Researcher: The binder covers a stretch of strands, their neighbouring loops and a short acidic helix on an (S)-ureidoglycine aminohydrolase cupin domain-containing protein.

The target sequence is: MNRHWTNGIAAFSATLMCVALSPVAAHAQAEVIKPIKITKPEINGSIFQRKGAVHEKKDGNATTDVVTFTSKDGGYQTGLYQSGPLHEVTKDYPYNEFLYFISGGVTLTSTDGSVMIVHAGEGVTIPRGWSGTYDTKGYTKLYVTYNPDDVKK

The starting minibinder, 66 residues long, is: SLLEEVEAAREEFRDSPAREPAERLLERIESEIRAGDFRQALRYARFFVRSLGAGARLRRRLSDLV

Computed backbone of the complex, before any changes:
Amino acid sequence: MNRHWTNGIAAFSATLMCVALSPVAAHAQAEVIKPIKITKPEINGSIFQRKGAVHEKKDGNATTDVVTFTSKDGGYQTGLYQSGPLHEVTKDYPYNEFLYFISGGVTLTSTDGSVMIVHAGEGVTIPRGWSGTYDTKGYTKLYVTYNPDDVKK
Amino acid sequence: SLLEEVEAAREEFRDSPAREPAERLLERIESEIRAGDFRQALRYARFFVRSLGAGARLRRRLSDLV
């Protein structure tokens, strides 16, 4: 139920009879969609002091995640993430992730033994479904994650 | 328990327009918890919080466990 209509019913030549609220009064101003910037100071670390930053401790390793954008359907996300040293066994990675390493890096070893080393200034995509190990002495990354399948209506 | 936290998160979305995607993600989280793969459950819970803006308690409980 809703809508449009109205149009308050000041009667005019409605060929049909009905309609309407003043278009301006009935028309909710659409929120303007704007770009979302991550600034150089933020990329260089100031973003991790933001009130909404998520701080966690995992196996003695402190991590911080700051989500900078989530699409309306929830399937596309960007952010920054920092971690100290860790070794992690990964199984069936739950989303496609593009990572760009601002500092530090990672060694990725796939289940067939193949090894990829990603350095600061380099990017890598971990596709959904990847299994292997994730080794680092610490890093800061910019990330994009994409998984519409788990959030589509 | 972890499963009680999954149920609490599910209830949070009972009347939400995001109920279907929330249920799908919570089913994945629950499945991983039941399989004992708490790291994978945590990865899905992080995605859940990031995409739907809720479930922070469940994510924190999983994070503390691993």
């Amino acid at each position: 139920m809703n809508r449009h209509w109205t149009n308050g019913i000041a009667a005019f030549s409605a060929t049909l009879m009905c309609v309407a609220l003043s278009p301006v009064a009935a028309h909710a101003q659409a929120e303007v969609i704007k770009p979302i910037k991550i600034t150089k100071p933020e990329i260089n670390g100031s973003i991790f002091q933001r009130k909404g930053a998520v701080h966690e401790k995992k196996d003695g390793n402190a991590t911080t995640d700051v989500v900078t954008f989530t699409s309306k359907d929830g399937g596309y996300q960007t952010g920054l993430y920092q971690s100290g040293p860790l070794h992690e066994v990964t199984k069936d990675y739950p989303y496609n992730e593009f990572l760009y390493f601002i500092s530090g890096g990672v060694t990725l070893t796939s289940t067939d033994g193949s090894v990829m080393i990603v350095h600061a200034g380099e990017g890598v995509t971990i596709p959904r479904g990847w299994s292997g190990t994730y080794d680092t002495k610490g890093y800061t990354k910019l990330y994009v994650t994409y998984n519409p399948d788990d959030v589509k209506k | 328990s972890l499963l009680e936290e999954v149920e609490a998160a599910r209830e949070e979305f009972r009347d939400s327009p995001a109920r279907e995607p929330a249920e799908r993600l919570l089913e994945r989280i629950e499945s991983e918890i039941r399989a004992g793969d708490f790291r994978q459950a945590l990865r899905y819970a992080r995605f859940f919080v990031r995409s739907l803006g809720a479930g922070a308690r469940l994510r924190r409980r999983l994070s503390d466990l691993v």

What are the comparisons based on?

Modeller: Every outcome is judged from a predicted structure, so both are computed rather than measured.

Researcher: What happens with glutamate in place of the binder's Arg28 and leucine in place of its Val66?

Modeller: The pair is predicted to weaken binding, so the start remains the running best. Arg28 forms a salt bridge with target Asp150, and Val66 rests against target Lys58. The variant has no reliable placement. Glutamate may repel the aspartate, but the two replacements cannot be separated.

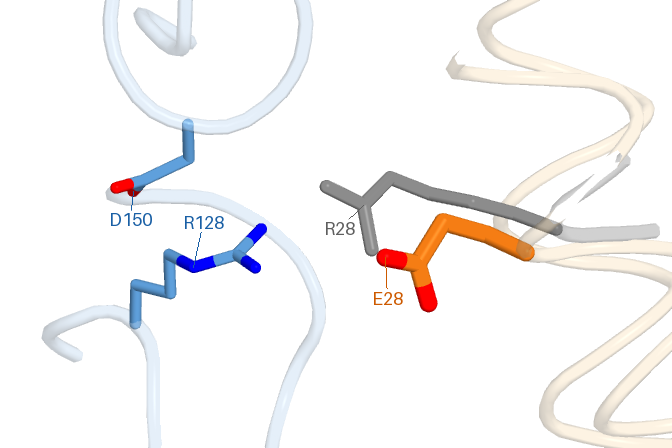
Glutamate in place of binder Arg28 near target Arg128 and Asp150, with the old side chain gray, the new one orange and target residues blue. In every panel, a dashed line is a polar contact in that particular model; only those that persist from model to model count as bonds in the text.

Researcher: And arginine in place of Ala18, with histidine in place of Leu25?

Modeller: These are predicted to strengthen binding greatly, and both carry forward. Ala18 has no lasting contact, whereas arginine hydrogen-bonds to the backbone of target Asp150 and lies against target Lys152. Leu25 simply touches Asp150, while histidine hydrogen-bonds to it. Polar partners probably suit this charged patch, though the binder also shifts and neither replacement can take sole credit.

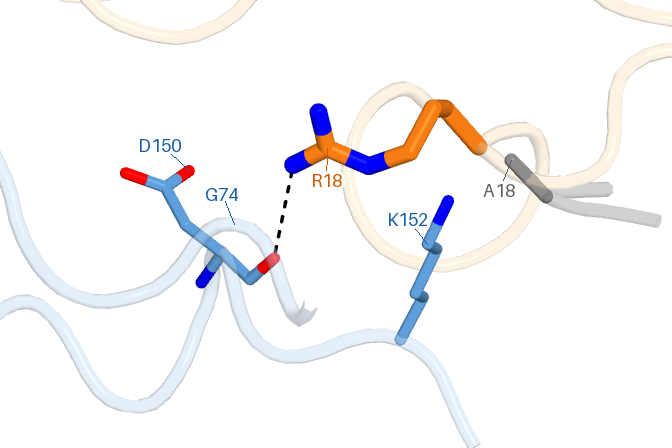
Arginine in place of binder Ala18, with target Gly74, Asp150 and Lys152.

Researcher: What about tyrosine in place of Arg46 and lysine in place of Phe47?

Modeller: That round is predicted to destabilize the complex severely. In the running best, Arg46 pairs with target Glu56 and Glu88, and Phe47 nestles against target Tyr93, Pro94 and Tyr95. The variant's position is uncertain, but it plausibly removes a useful charge and adds one where a ring fits better.

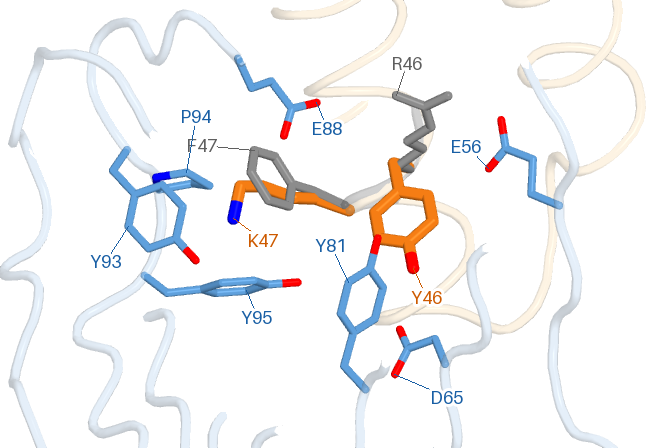
Tyrosine and lysine in place of binder Arg46 and Phe47, overlaid on the earlier pose near target Glu56, Glu88 and Tyr95.

Researcher: How does arginine in place of Gln40 fare alongside phenylalanine in place of Arg43?

Modeller: Binding is predicted to weaken sharply. Gln40 lies against target Lys91, while Arg43 forms a salt bridge with target Glu88 and a hydrogen bond with Thr90. No dependable pose emerges, so repulsion between the new arginine and Lys91 is only a possibility.

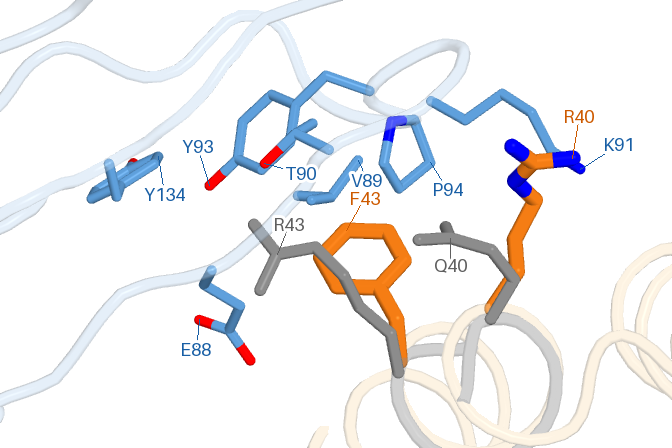
Arginine and phenylalanine in place of binder Gln40 and Arg43, overlaid on the earlier pose near target Glu88, Thr90 and Lys91.

Researcher: And methionine in place of Gln40, with glutamine in place of Arg46?

Modeller: This is predicted to weaken binding greatly. Methionine keeps contact with target Lys91 and adds Thr90, but Gln46 only grazes target Glu56, giving up arginine's salt bridges. Binder Phe47 also loses its backbone hydrogen bond to target Tyr95. The missing charge is a likely cause, though it is not isolated.

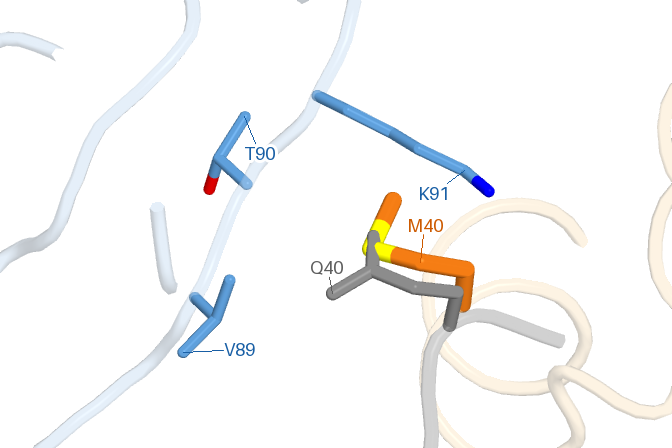
Methionine in place of binder Gln40, with target Val89, Thr90 and Lys91.

Researcher: What comes of lysine in place of Arg28 and proline in place of Arg59?

Modeller: Together they are predicted to destabilize the complex markedly. Arg28 now pairs with target Asp92, and Arg59 just brushes target Val54 and Glu56. The variant cannot be placed reliably. The shorter lysine might miss its partner, or proline might disrupt the binder's fourth helix.

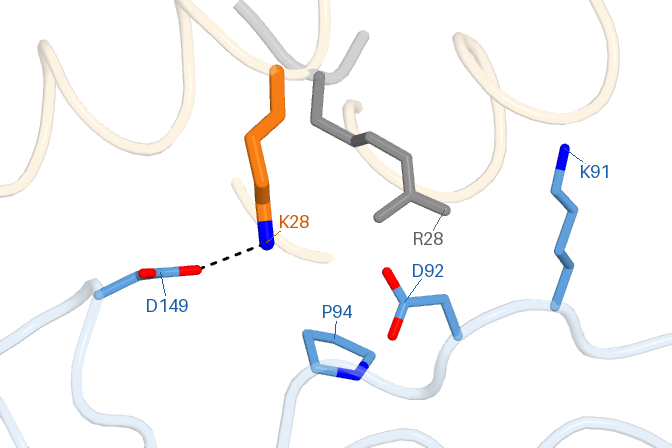
Lysine in place of binder Arg28, with target Lys91, Asp92 and Asp149.

Researcher: What does arginine in place of Ser51 do alone?

Modeller: It is predicted to weaken binding by a wide margin. Serine hydrogen-bonds to target Tyr95 and Asp150. The much longer arginine may be hard to accommodate in this version of the binder, although there is no trustworthy pose to show that.

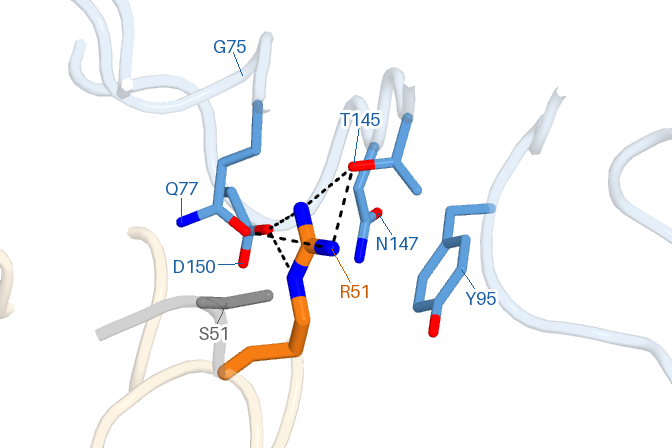
Arginine in place of binder Ser51, with target Gln77, Tyr95 and Asp150.

Researcher: And isoleucine in place of Asp37?

Modeller: That replacement is predicted to destabilize the complex greatly. Asp37, in a binder loop, forms a salt bridge with target Lys91. The new arrangement is unresolved, but isoleucine cannot pair with a charge, which suggests that the bridge matters.

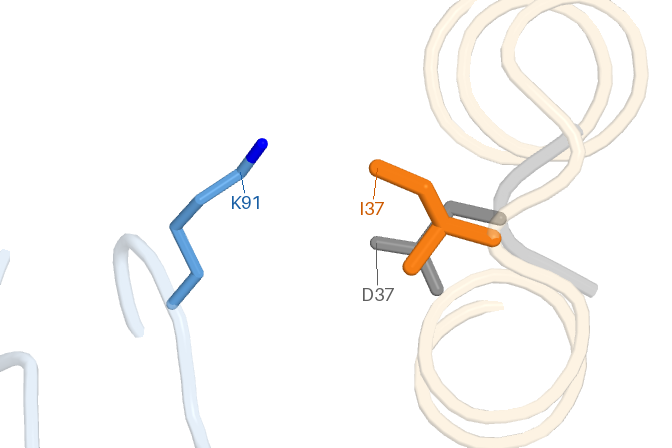
Isoleucine in place of binder Asp37, with target Lys91.

Researcher: What about phenylalanine in place of Arg43 together with arginine in place of Ser51?

Modeller: The combination is predicted to weaken binding, and the running best stands. Phe43 lies against target Glu88, Thr90, Tyr93 and Pro94. Arg51 pairs with target Asp150 and hydrogen-bonds to Gln77, Thr145 and the backbones of Gly74 and Gly75. However, target Glu88 loses its salt bridges to binder positions 43 and 46, and binder Val49 leaves target Val54. Those losses may outweigh the gains.

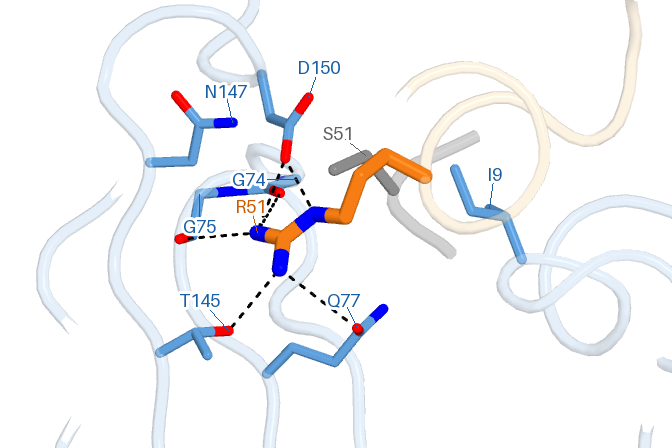
Arginine in place of binder Ser51, with target Gly74, Gly75, Gln77 and Asp150.

Researcher: How about phenylalanine in place of Ala56?

Modeller: It is predicted to stabilize the complex and joins the running best. Alanine makes no consistent contact from the fourth helix, whereas the ring reaches target Val54, probably shielding its nonpolar surface from water. Nearby, binder Arg59 gains a salt bridge with target Glu56.

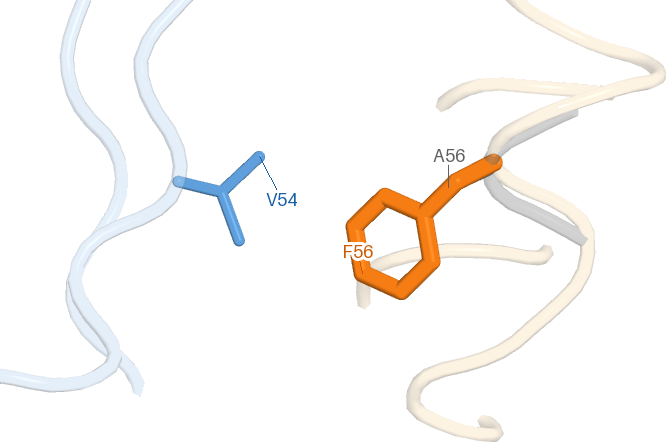
Phenylalanine in place of binder Ala56, with target Val54.

Researcher: And lysine in place of Arg50?

Modeller: Binding is predicted to weaken drastically. Arg50, on the third helix, pairs with target Asp65, rests against Tyr95 and Tyr143, and hydrogen-bonds to the latter. Lysine keeps the charge yet yields no credible pose, so arginine's reach and flat, hydrogen-bonding tip probably matter.

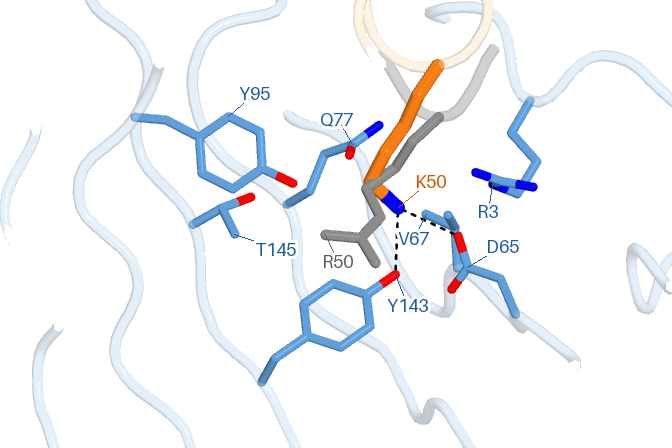
Lysine in place of binder Arg50, with target Asp65, Tyr95 and Tyr143.

Researcher: What about asparagine in place of Arg50?

Modeller: This too is predicted to weaken binding greatly, leaving the binder's position uncertain. Asparagine can hydrogen-bond, but it is short and neutral, so it presumably replaces neither the bridge to target Asp65 nor the contact with the tyrosines.

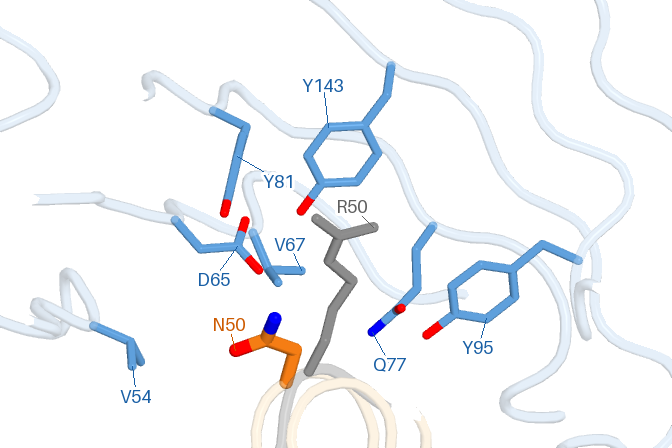
Asparagine in place of binder Arg50, overlaid on the earlier pose near target Asp65, Tyr95 and Tyr143.

Researcher: How do leucine in place of Arg24 and lysine in place of Gln40 fare?

Modeller: They are predicted to destabilize the complex severely. Arg24 pairs with target Asp149 and hydrogen-bonds to the backbone there. Gln40 bonds to the backbone of target Val89 and touches Lys91. The new contacts are uncertain, but leucine's side chain cannot make polar bonds, and lysine may repel Lys91.

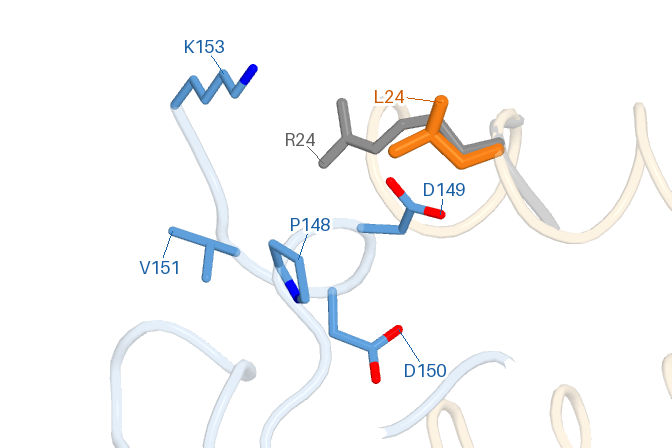
Leucine in place of binder Arg24, overlaid on the earlier pose near target Asp149, Val151 and Lys153.

Researcher: And lysine in place of Pro17, with glutamate in place of Arg28?

Modeller: This round is predicted to weaken binding sharply. Pro17 only skims target Lys152, while Arg28 pairs with target Asp92 and bonds to the backbone of Lys91. Each replacement could bring like charges together, though no reliable structure confirms it.

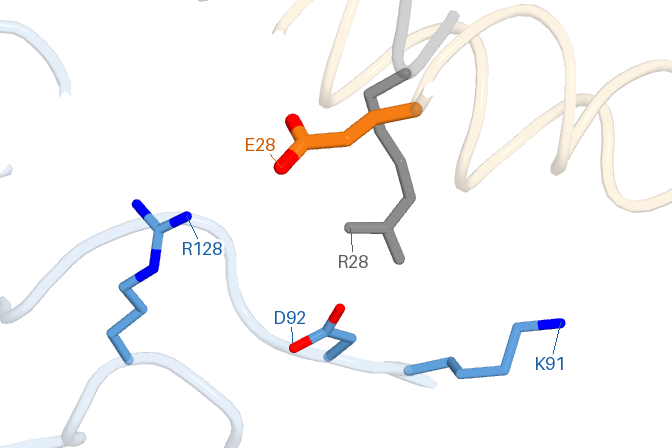
Glutamate in place of binder Arg28, with target Lys91, Asp92 and Arg128.

Researcher: With Phe56 in the binder, what comes of phenylalanine in place of Arg43 and arginine in place of Ser51?

Modeller: Now the pair is predicted to strengthen binding, and both are kept. Phe43 again trades arginine's polar bonds for broader contact extending to target Tyr93 and Pro94. Arg51 exchanges serine's bonds for the network with target Gly74, Gly75, Gln77, Thr145 and Asp150, and also lies against Tyr95. This time binder Arg46 retains its bridge to target Glu88. Phe56 is the only sequence difference from the earlier round with this pair, so it may steady a pose that suits both replacements.

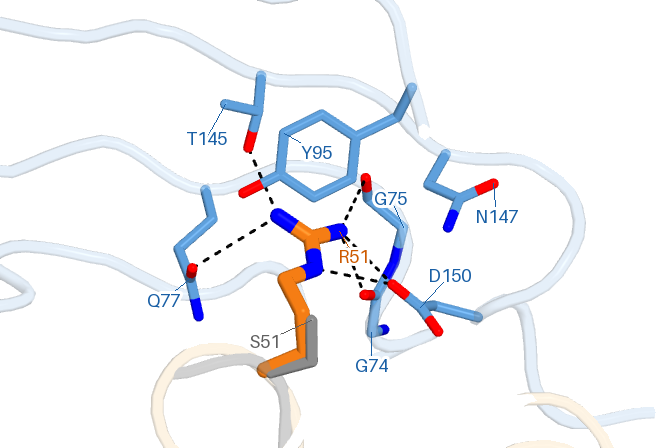
Arginine in place of binder Ser51, with target Gln77, Tyr95, Thr145 and Asp150.

Researcher: What about leucine in place of Arg18 and alanine in place of Arg51?

Modeller: These are predicted to destabilize the complex, so neither stays. Leu18 still touches target Lys152 but loses the hydrogen bond to the Asp150 backbone. Ala51 hardly reaches target Gln77 and Asp150, giving up arginine's network. Either loss could contribute.

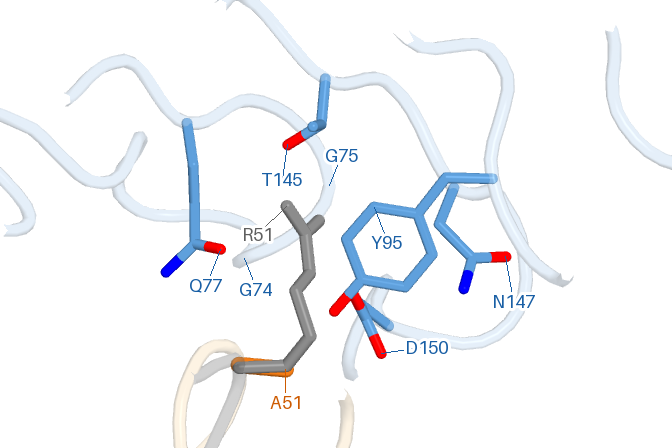
Alanine in place of binder Arg51, with target Gln77, Thr145 and Asp150.

Researcher: Which design ranks highest overall?

Modeller: The one carrying Arg18, His25, Phe43, Arg51 and Phe56, a set predicted to strengthen binding greatly over the start.

Its sequence is: SLLEEVEAAREEFRDSPRREPAERHLERIESEIRAGDFRQALFYARFFVRRLGAGFRLRRRLSDLV

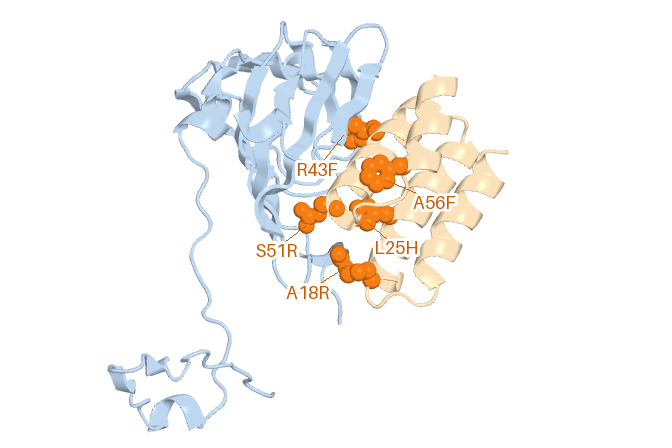
The whole final complex, with the target pale blue, the binder pale orange and side chains that differ from the start as orange spheres.

Researcher: What does this target want from a binder?

Modeller: The predictions favor a third helix that combines arginines and aromatic rings. Binder Arg46 meets target Glu56 and Glu88, Arg50 meets target Asp65 and Glu97, and Phe47 covers the target loop around Pro94. Phe43 and Arg51 help as a pair only when Phe56 is present against target Val54. Around that core, they favor hydrogen-bond donors at binder positions 18, 24 and 25 facing target Asp149 and Asp150, and an acidic residue at 37 facing target Lys91.

They argue most directly against shortening Arg50, even to lysine, and against a nonpolar residue at 37. Less certainly, since these come in paired replacements, they disfavor positive charge at 40 or 47, negative charge at 28, a neutral residue at 46 and proline in the fourth helix.